Mutating a nanobody against GrlR

The target is GrlR, a negative regulator of type III secretion, from Nitrobacteraceae.

Target sequence: MLQNGLYSIAFNAGLGGSGGAGVVVLCDGVLLGGDSSLLYKGAYSQRDGKFEATVRTSRHANEIPSLFGLDEATLSFAGTIIRGDARGFGASPQVPDIRLEVHLKFRAPI

Starting nanobody, numbered sequentially along the chain: EVQLVESGGGVVQPGGSLRLSCVASRILDDDSNFAWYRQTPGNQRDWLATILGDDITSYADSVKGRFTVSRDNAKNTVYLQMNSLRPEDTALYYCRDRRYDYWGQGTLVTVSS

A model of the two together, with the target as the first chain:
């Protein structure tokens, strides 16, 4: 079960894509966070050891390239919960050839 | 300061439907973050549904497929459509504006024969 709390995330765009890291807070179905270039605002659900999420990204730092070269994107994630951590994959219709692998690790409760 | 007024609660039979309304005293925008909770006596409030902006939603497993959250920006109102109601859905229902962490006073839903 994904507890309300602070998570670190690691992500990889696959097939020659860049990796990255960020942080999110999960709280009662809301996901908020960011990395060095993007804000993350979204919602998540969980059932039977699986999660799904919809995340809208927007740029907060102009000097740093975004992961997809877009100022804004909407991504859909699905994956598996493993002892309070999670692993999954994400995609966006705006960048259909890219599959984002993500790992969430619980860091602190709220 | 933000005020929230919930309405639409009442008594319904099992299998029935209700639509709850939450009227906000502020204009809703793309950054609005609202949620519905419910509470039974002696328990903490349980999260049910979230709407971020007008199209990003999530649901607790206990209500997914039966409840739908939505909003109407022209009316500054967030809705909870509740279908296939069960006796265990009997509770006081609250909306919450998560931008300012404000709660309404609640609206009572009773599901009984």
């Amino acid at each position: 079960m994904l507890q309300n709390g602070l998570y670190s995330i690691a992500f990889n765009a696959g097939l020659g894509g860049s990796g990255g890291a960020g942080v999110v807070v999960l709280c009662d179905g809301v996901l908020l966070g960011g990395d060095s270039s993007l804000l993350y605002k979204g919602a998540y659900s969980q059932r039977d050891g699986k999660f799904e999420a919809t995340v809208r990204t927007s740029r907060h730092a102009n000097e740093i390239p975004s992961l997809f070269g877009l100022d804004e994107a909407t991504l859909s994630f699905a994956g598996t919960i493993i002892r309070g951590d999670a692993r999954g994959f994400g995609a966006s219709p705006q960048v259909p050839d890219i599959r984002l692998e993500v790992h969430l690790k619980f860091r602190a409760p709220i | 300061e933000v005020q929230l007024v919930e309405s639409g609660g009442g008594v319904v039979q099992p299998g029935g439907s209700l639509r709850l309304s939450c009227v906000a005293s502020r204009i809703l925008d793309d950054d609005s973050n609202f949620a519905w909770y419910r509470q039974t006596p002696g328990n903490q409030r349980d999260w049910l549904a979230t709407i971020l902006g007008d199209d990003i939603t999530s649901y607790a497993d206990s209500v997914k497929g039966r409840f739908t959250v939505s909003r109407d920006n022209a009316k500054n109102t967030v809705y909870l459509q509740m279908n296939s109601l069960r006796p265990e859905d009997t509770a006081l229902y609250y909306c919450r504006d998560r931008r300012y962490d404000y709660w309404g006073q609640g609206t009572l839903v009773t599901v009984s024969s």

All structures and effects here come from computer prediction, and no binding was measured.

What happens when the nanobody's Asp30 goes to Glu and Arg98 to Asn? Asp30, in CDR1, only grazes target Arg56, while Arg98, in CDR3, hydrogen-bonds to the backbone of target Cys27 and Asp28 and rests against Val30. The variant scores far below the starting sequence and is dropped. It has no reliable modelled pose, but Asn may be too short to reach that backbone.

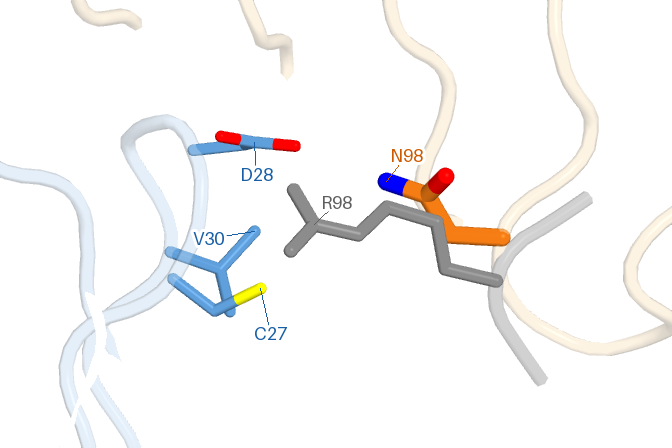
Arg98 to Asn beside target Cys27, Asp28 and Val30, with the old side chain gray, the new one orange and the target blue. The close-ups each come from a single predicted structure, whose polar contacts are dashed; a bond that most other predictions lack is treated as absent in the text.

How does CDR2 respond to Asp55 to Gln, Ile56 to Thr and Ser58 to Leu? Asp55 brushes target Arg56, and Ile56 lies against target Gly42, Ala43, Thr54 and Arg56. Ser58 hydrogen-bonds to the backbone of target Gly29 and Tyr44. The combination is predicted to be strongly deleterious, with no dependable pose, and is discarded. Leu cannot make serine's side-chain hydrogen bonds, and Thr offers less nonpolar surface than Ile, so either could be responsible.

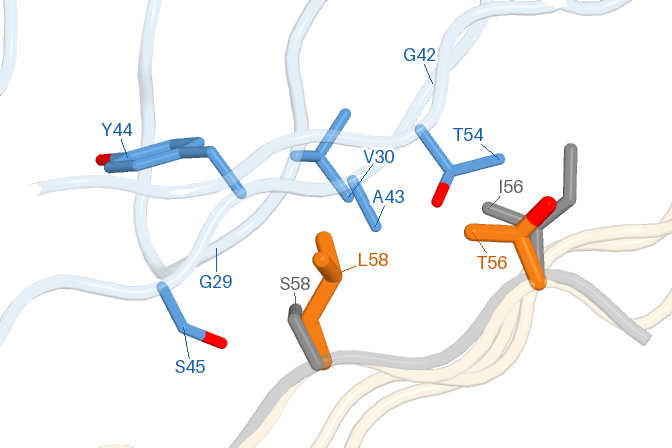
Ser58 to Leu and Ile56 to Thr, overlaid on the earlier pose near target Gly29, Ala43, Tyr44 and Thr54.

What about Ile56 to Leu alone, at that same patch of target Gly42, Ala43, Thr54 and Arg56? The modelled interaction gets stronger, and this variant becomes the parent sequence. Leu56 touches just Thr54 and Arg56 on the target, so added contacts do not explain the gain. Leucine branches farther from the backbone and may simply fit more comfortably.

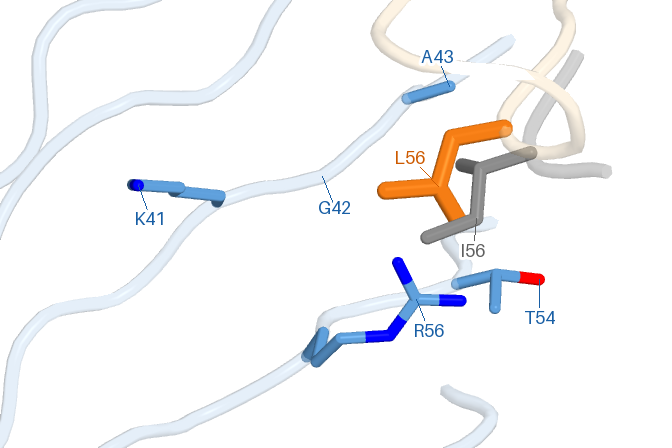
Ile56 to Leu among target Gly42, Ala43, Thr54 and Arg56.

How do Leu56 to Tyr and Ser58 to Gln fare together? Leu56 leans on target Thr54 and Arg56, and Ser58 bonds to the backbone of target Gly29 and Tyr44, close against Ala43. This pair scores far below the parent sequence and is set aside without a convincing pose. Gln can form hydrogen bonds, but both replacements are larger and may crowd the target's strands.

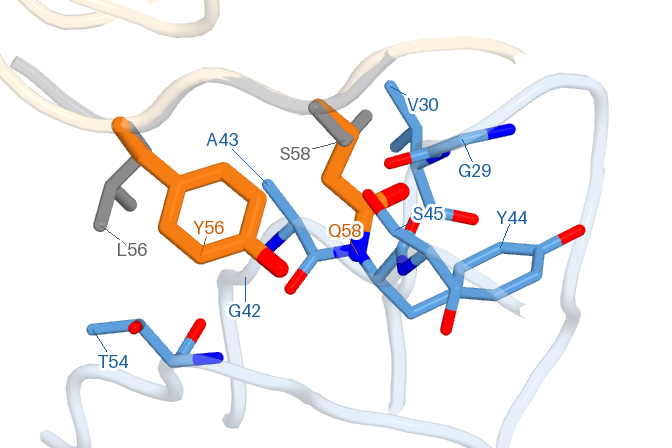
Leu56 to Tyr and Ser58 to Gln, superimposed on the earlier pose near target Gly29, Ala43, Tyr44 and Thr54.

What follows from Tyr59 to Trp with Arg99 to Asn? Tyr59, in CDR2, hydrogen-bonds through its backbone to target Ser45, and Arg99, in CDR3, has no lasting target contact. The mutations are predicted to be beneficial, and both enter the parent sequence. Trp59 keeps the backbone bond, Asn99 stays clear of the target, and the nanobody's Lys64 now sits near the like-charged target Arg47. These contacts explain neither the gain nor which mutation supplies it.

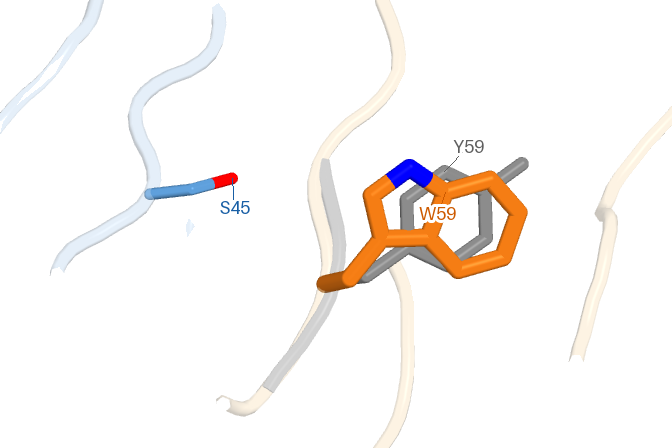
Tyr59 to Trp next to target Ser45.

What is the effect of Leu52 to Phe, Asp55 to Ser and Leu56 to Val? In CDR2, Leu52 rests on target Lys41, Asp55 now forms a salt bridge with target Arg56, and Leu56 contacts target Thr54 and Arg56. The modelled interaction gets much weaker, so the parent sequence stays. No trustworthy pose emerges. Phe may be too bulky or Val too short, and Ser gives up a charge, but these effects cannot be separated here.

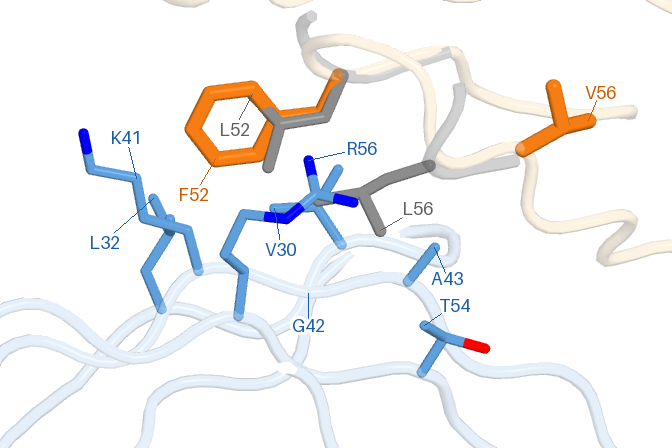
Leu52 to Phe and Leu56 to Val, placed on the earlier pose near target Lys41, Gly42, Thr54 and Arg56.

What does Arg98 to Leu do on its own? The arginine bonds to the backbone of target Cys27 and Asp28 and lies against Cys27 and Val30. The variant scores below the parent sequence and is not kept. Leu98 only skims target Val30, and the salt bridge from the nanobody's Asp31 to target Lys41 disappears. Leu52 and Leu56 pick up some packing, but a short, branched side chain at 98 seems to leave this site poorly filled.

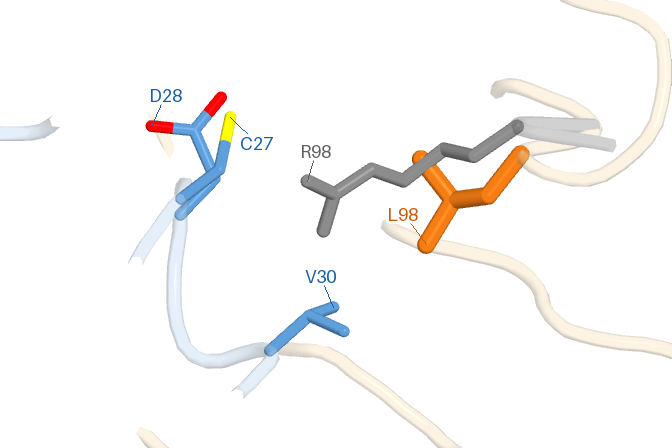
Arg98 to Leu beside target Cys27, Asp28 and Val30.

Where do Asp31 to Tyr, Ser58 to Phe and Trp59 to His lead? Asp31 pairs with target Lys41, Ser58 bonds to the backbone of target Gly29 and Tyr44, and Trp59's backbone bonds to target Ser45. Together they are predicted to be highly deleterious and are rejected, with the pose left uncertain. Plausible causes are the loss of the charge facing Lys41 and a ring forced into serine's small space.

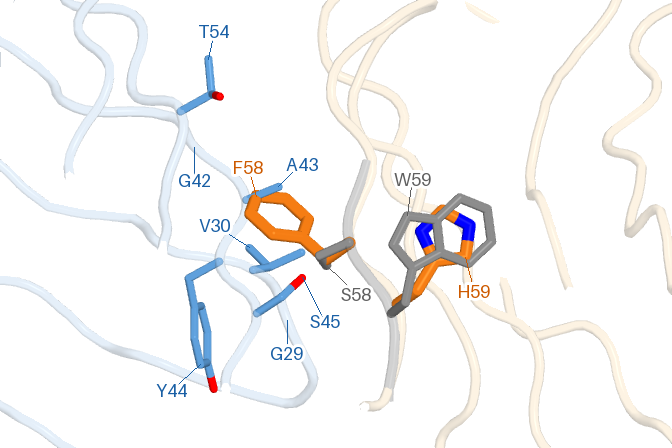
Ser58 to Phe and Trp59 to His, overlaid on the earlier pose near target Gly29, Ala43, Tyr44 and Ser45.

And Ser58 to Met with Arg98 to Tyr? These residues hydrogen-bond to the target backbone, Ser58 at Gly29 and Tyr44 and Arg98 at Cys27 and Asp28. The result scores far below the parent sequence, lacks a credible pose and goes no further. Changing both probably disturbs two attachments to the target's Asp28–Gly29 loop at once.

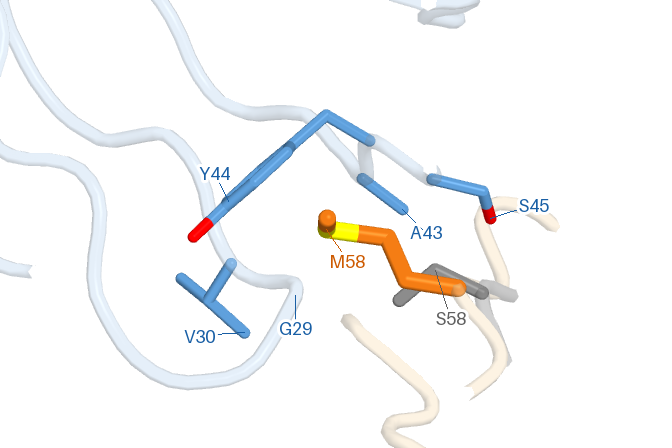
Ser58 to Met, superimposed on the earlier pose near target Gly29, Ala43 and Tyr44.

What comes of Leu56 to Asp, Thr57 to Trp and Ser58 to Tyr? Leu56 covers target Thr54 and Arg56, Thr57 grazes target Ala43, and Ser58 nestles against target Gly29, Ala43 and Tyr44. The modelled interaction gets far weaker, and none is retained. The variant cannot be placed reliably. Asp might in principle pair with target Arg56, but it removes a nonpolar contact, and two new rings may overfill the neighboring space.

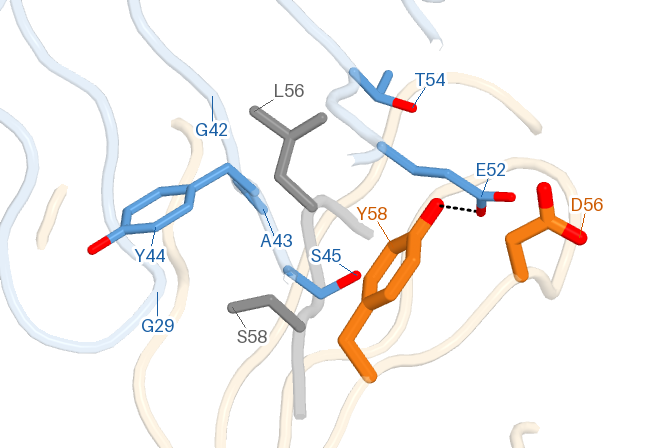
Ser58 to Tyr and Leu56 to Asp near target Gly29, Ala43, Tyr44 and Thr54.

How does the interface take Ser58 to Gly with Arg96 to Gly? Ser58 has its bonds to target Gly29 and Tyr44, while Arg96, in CDR3, makes only glancing contact with target Asp28. The pair is predicted to be deleterious and is left behind. Gly58 sits loosely by the target, and Gly96 makes no steady contact. Arg98 trades its bonds to the target backbone for a salt bridge with Asp28. Gly avoids crowding at 58, but the missing hydroxyl is a likely cost, as is added flexibility at either position.

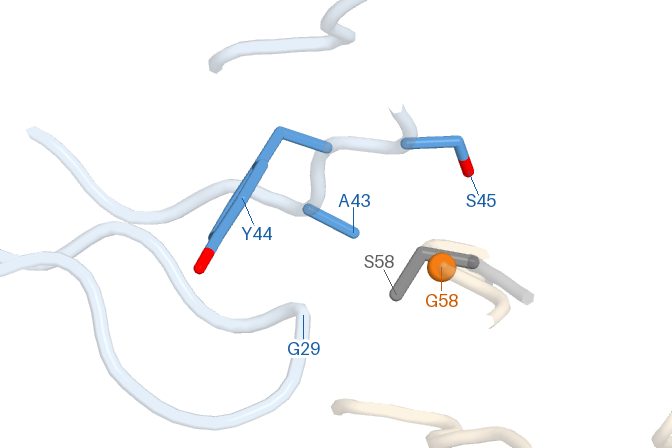
Ser58 to Gly beside target Gly29, Ala43, Tyr44 and Ser45.

What if Arg98 goes to Met, at the site formed by target Cys27, Asp28 and Val30? It scores below the parent sequence, so Arg stays. Met98 reaches target Val30 but loses arginine's hydrogen bonds to the backbone, which probably accounts for some of the drop. Charges also rearrange: the nanobody's Asp54 replaces Asp55 as the partner of target Arg56, and Arg96 pairs with target Asp28.

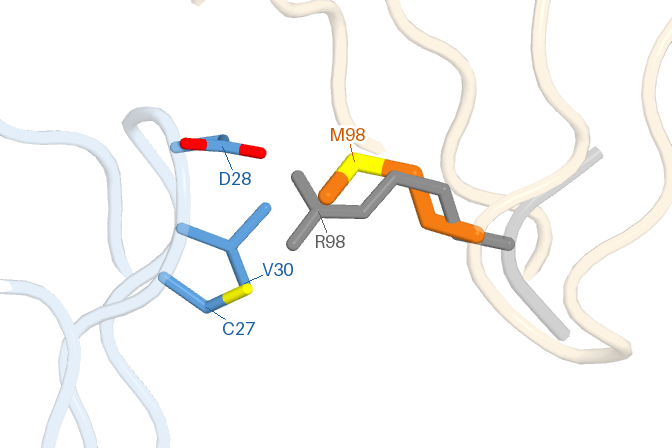
Arg98 to Met near target Cys27, Asp28 and Val30.

What is the result of Asp30 to Glu, Asn33 to Ile and Asp55 to Ser? In CDR1, Asp30 currently has no steady contact and Asn33 brushes target Val30, while Asp55 forms a salt bridge with target Arg56. The modelled interaction gets stronger, and all three join the parent sequence. Glu30 bonds through its backbone to target Arg56, and Ile33 settles against target Val30 and Leu32. Ser55 leaves the target, and the bonds from Ser58 to target Tyr44 and Arg98 to target Asp28 lapse. Covering the nonpolar patch with Ile is a plausible source of the gain, though it is not tested alone. Glu30 and Ser55 each appeared earlier in a much weaker variant, which shows how other mutations can mask a tolerable one.

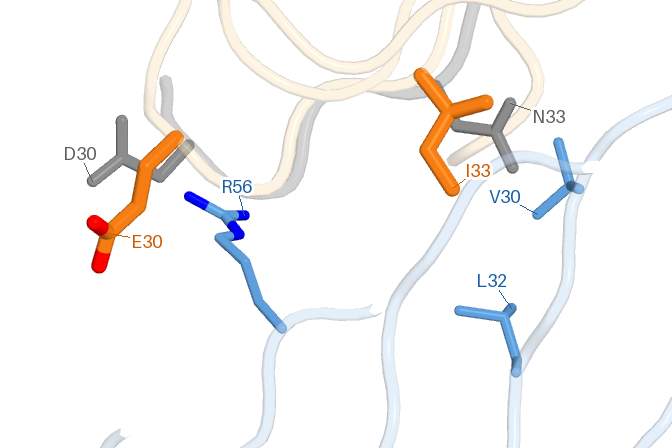
Asn33 to Ile and Asp30 to Glu with target Val30, Leu32 and Arg56.

How does Arg98 to Met behave in this parent sequence, where the arginine bonds only to the backbone of target Cys27? This time it is predicted to be neutral, and Arg is retained. Met98 lies against target Cys27 and Val30, Arg96 pairs with target Asp28, and Ser58 regains its bond to target Tyr44. With less hydrogen bonding to give up at 98, a long nonpolar side chain seems able to break even.

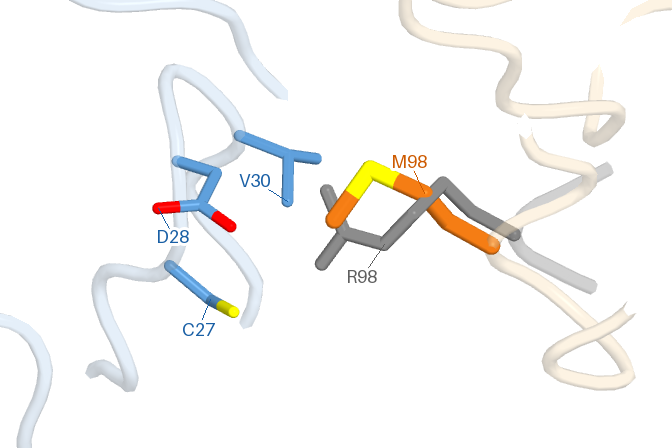
Arg98 to Met alongside target Cys27, Asp28 and Val30.

What do Asp31 to Glu and Ser58 to Leu bring? Asp31 holds the salt bridge to target Lys41, and Ser58 bonds to the backbone of target Gly29 while touching Ala43 and Tyr44. The variant scores far below the parent sequence and is dropped, with no well-defined pose. Since Glu keeps the negative charge, crowding by Leu58 is the likelier cause, although Glu's extra length could matter too.

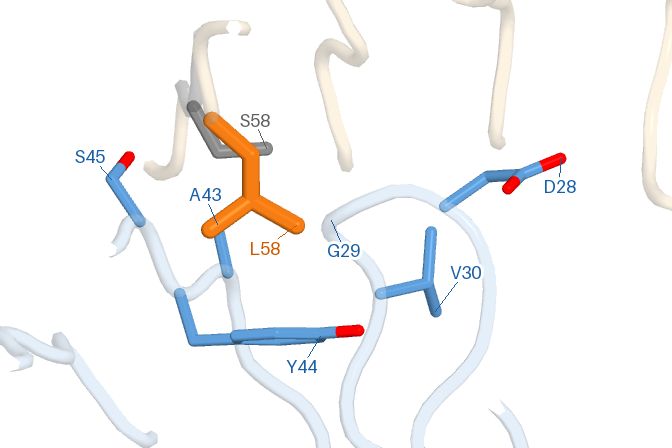
Ser58 to Leu, placed on the earlier pose near target Gly29, Ala43 and Tyr44.

What happens with Thr50 to Pro, Leu56 to Phe and Arg96 to Leu? Thr50, in CDR2, bonds to the backbone of target Asp28 and touches Val30. Leu56 contacts target Gly42, Thr54 and Arg56, and Arg96 skims target Asp28. The set is predicted to be strongly deleterious and is not adopted. Pro50 still touches target Val30 but loses the hydrogen bond, Phe56 additionally reaches target Val55, and Leu96 makes no lasting contact. Trp59's bond to target Ser45 also goes. Proline may distort the nanobody's strand, or the Phe ring may shift CDR2.

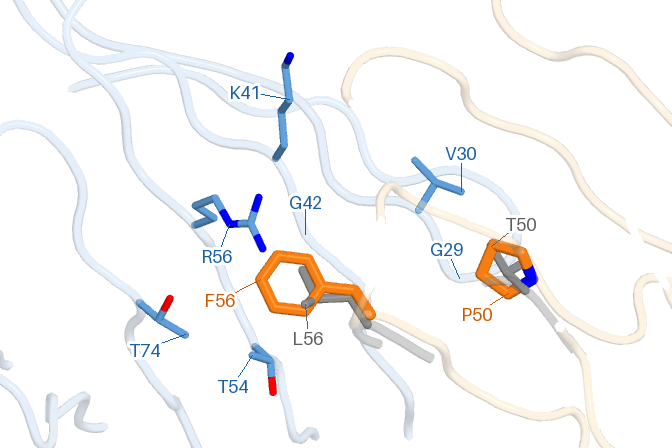
Leu56 to Phe and Thr50 to Pro near target Val30, Gly42, Thr54 and Arg56.

The best design overall carries Asp30 to Glu, Asn33 to Ile, Asp55 to Ser, Ile56 to Leu, Tyr59 to Trp and Arg99 to Asn. It scores far above the starting nanobody, and its interface is predicted with confidence.

Final sequence: EVQLVESGGGVVQPGGSLRLSCVASRILDEDSIFAWYRQTPGNQRDWLATILGDSLTSWADSVKGRFTVSRDNAKNTVYLQMNSLRPEDTALYYCRDRNYDYWGQGTLVTVSS

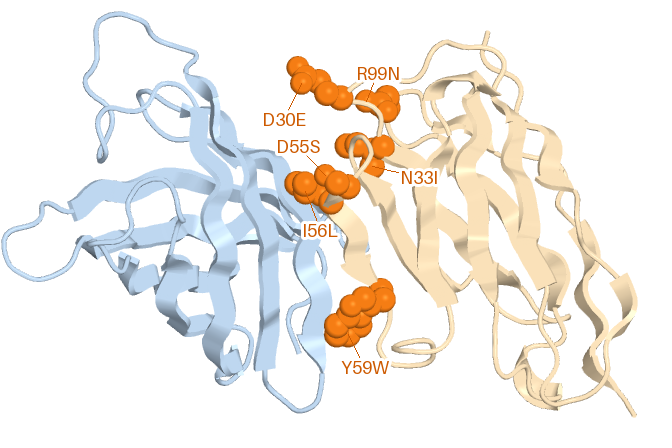
The final complex, with GrlR pale blue, the nanobody pale orange and the mutated side chains as orange spheres.

The predictions favor a binder that surrounds GrlR's Asp28–Gly29 loop with hydrogen bonds, supplied here by framework Tyr37 and Trp47 together with Thr50 and Ser58. Position 58 appears to need a small hydroxyl side chain. Every variant enlarging it scores far lower and the Gly variant scores lower, though each also carries other mutations. Position 98 suits a long side chain that reaches target Cys27: Arg is favored, Met matches it only in the final background, and Leu falls short.

Nonpolar side chains are favored nearby, with Ile33 over target Val30 and Leu32, Leu52 against target Lys41 and Gly42, and Leu56 against target Thr54 and Arg56. In the final model, Trp59 spreads across target Ser45, Gln46, Arg47 and Glu52. Acidic residues complete the interface, with Asp31 facing target Lys41 and Asp61 facing target Arg47, whereas the salt bridge from position 55 is dispensable. Above all, the predictions argue against bulk at 58, and more tentatively against proline at 50 and rings, polar groups or shorter side chains at 56.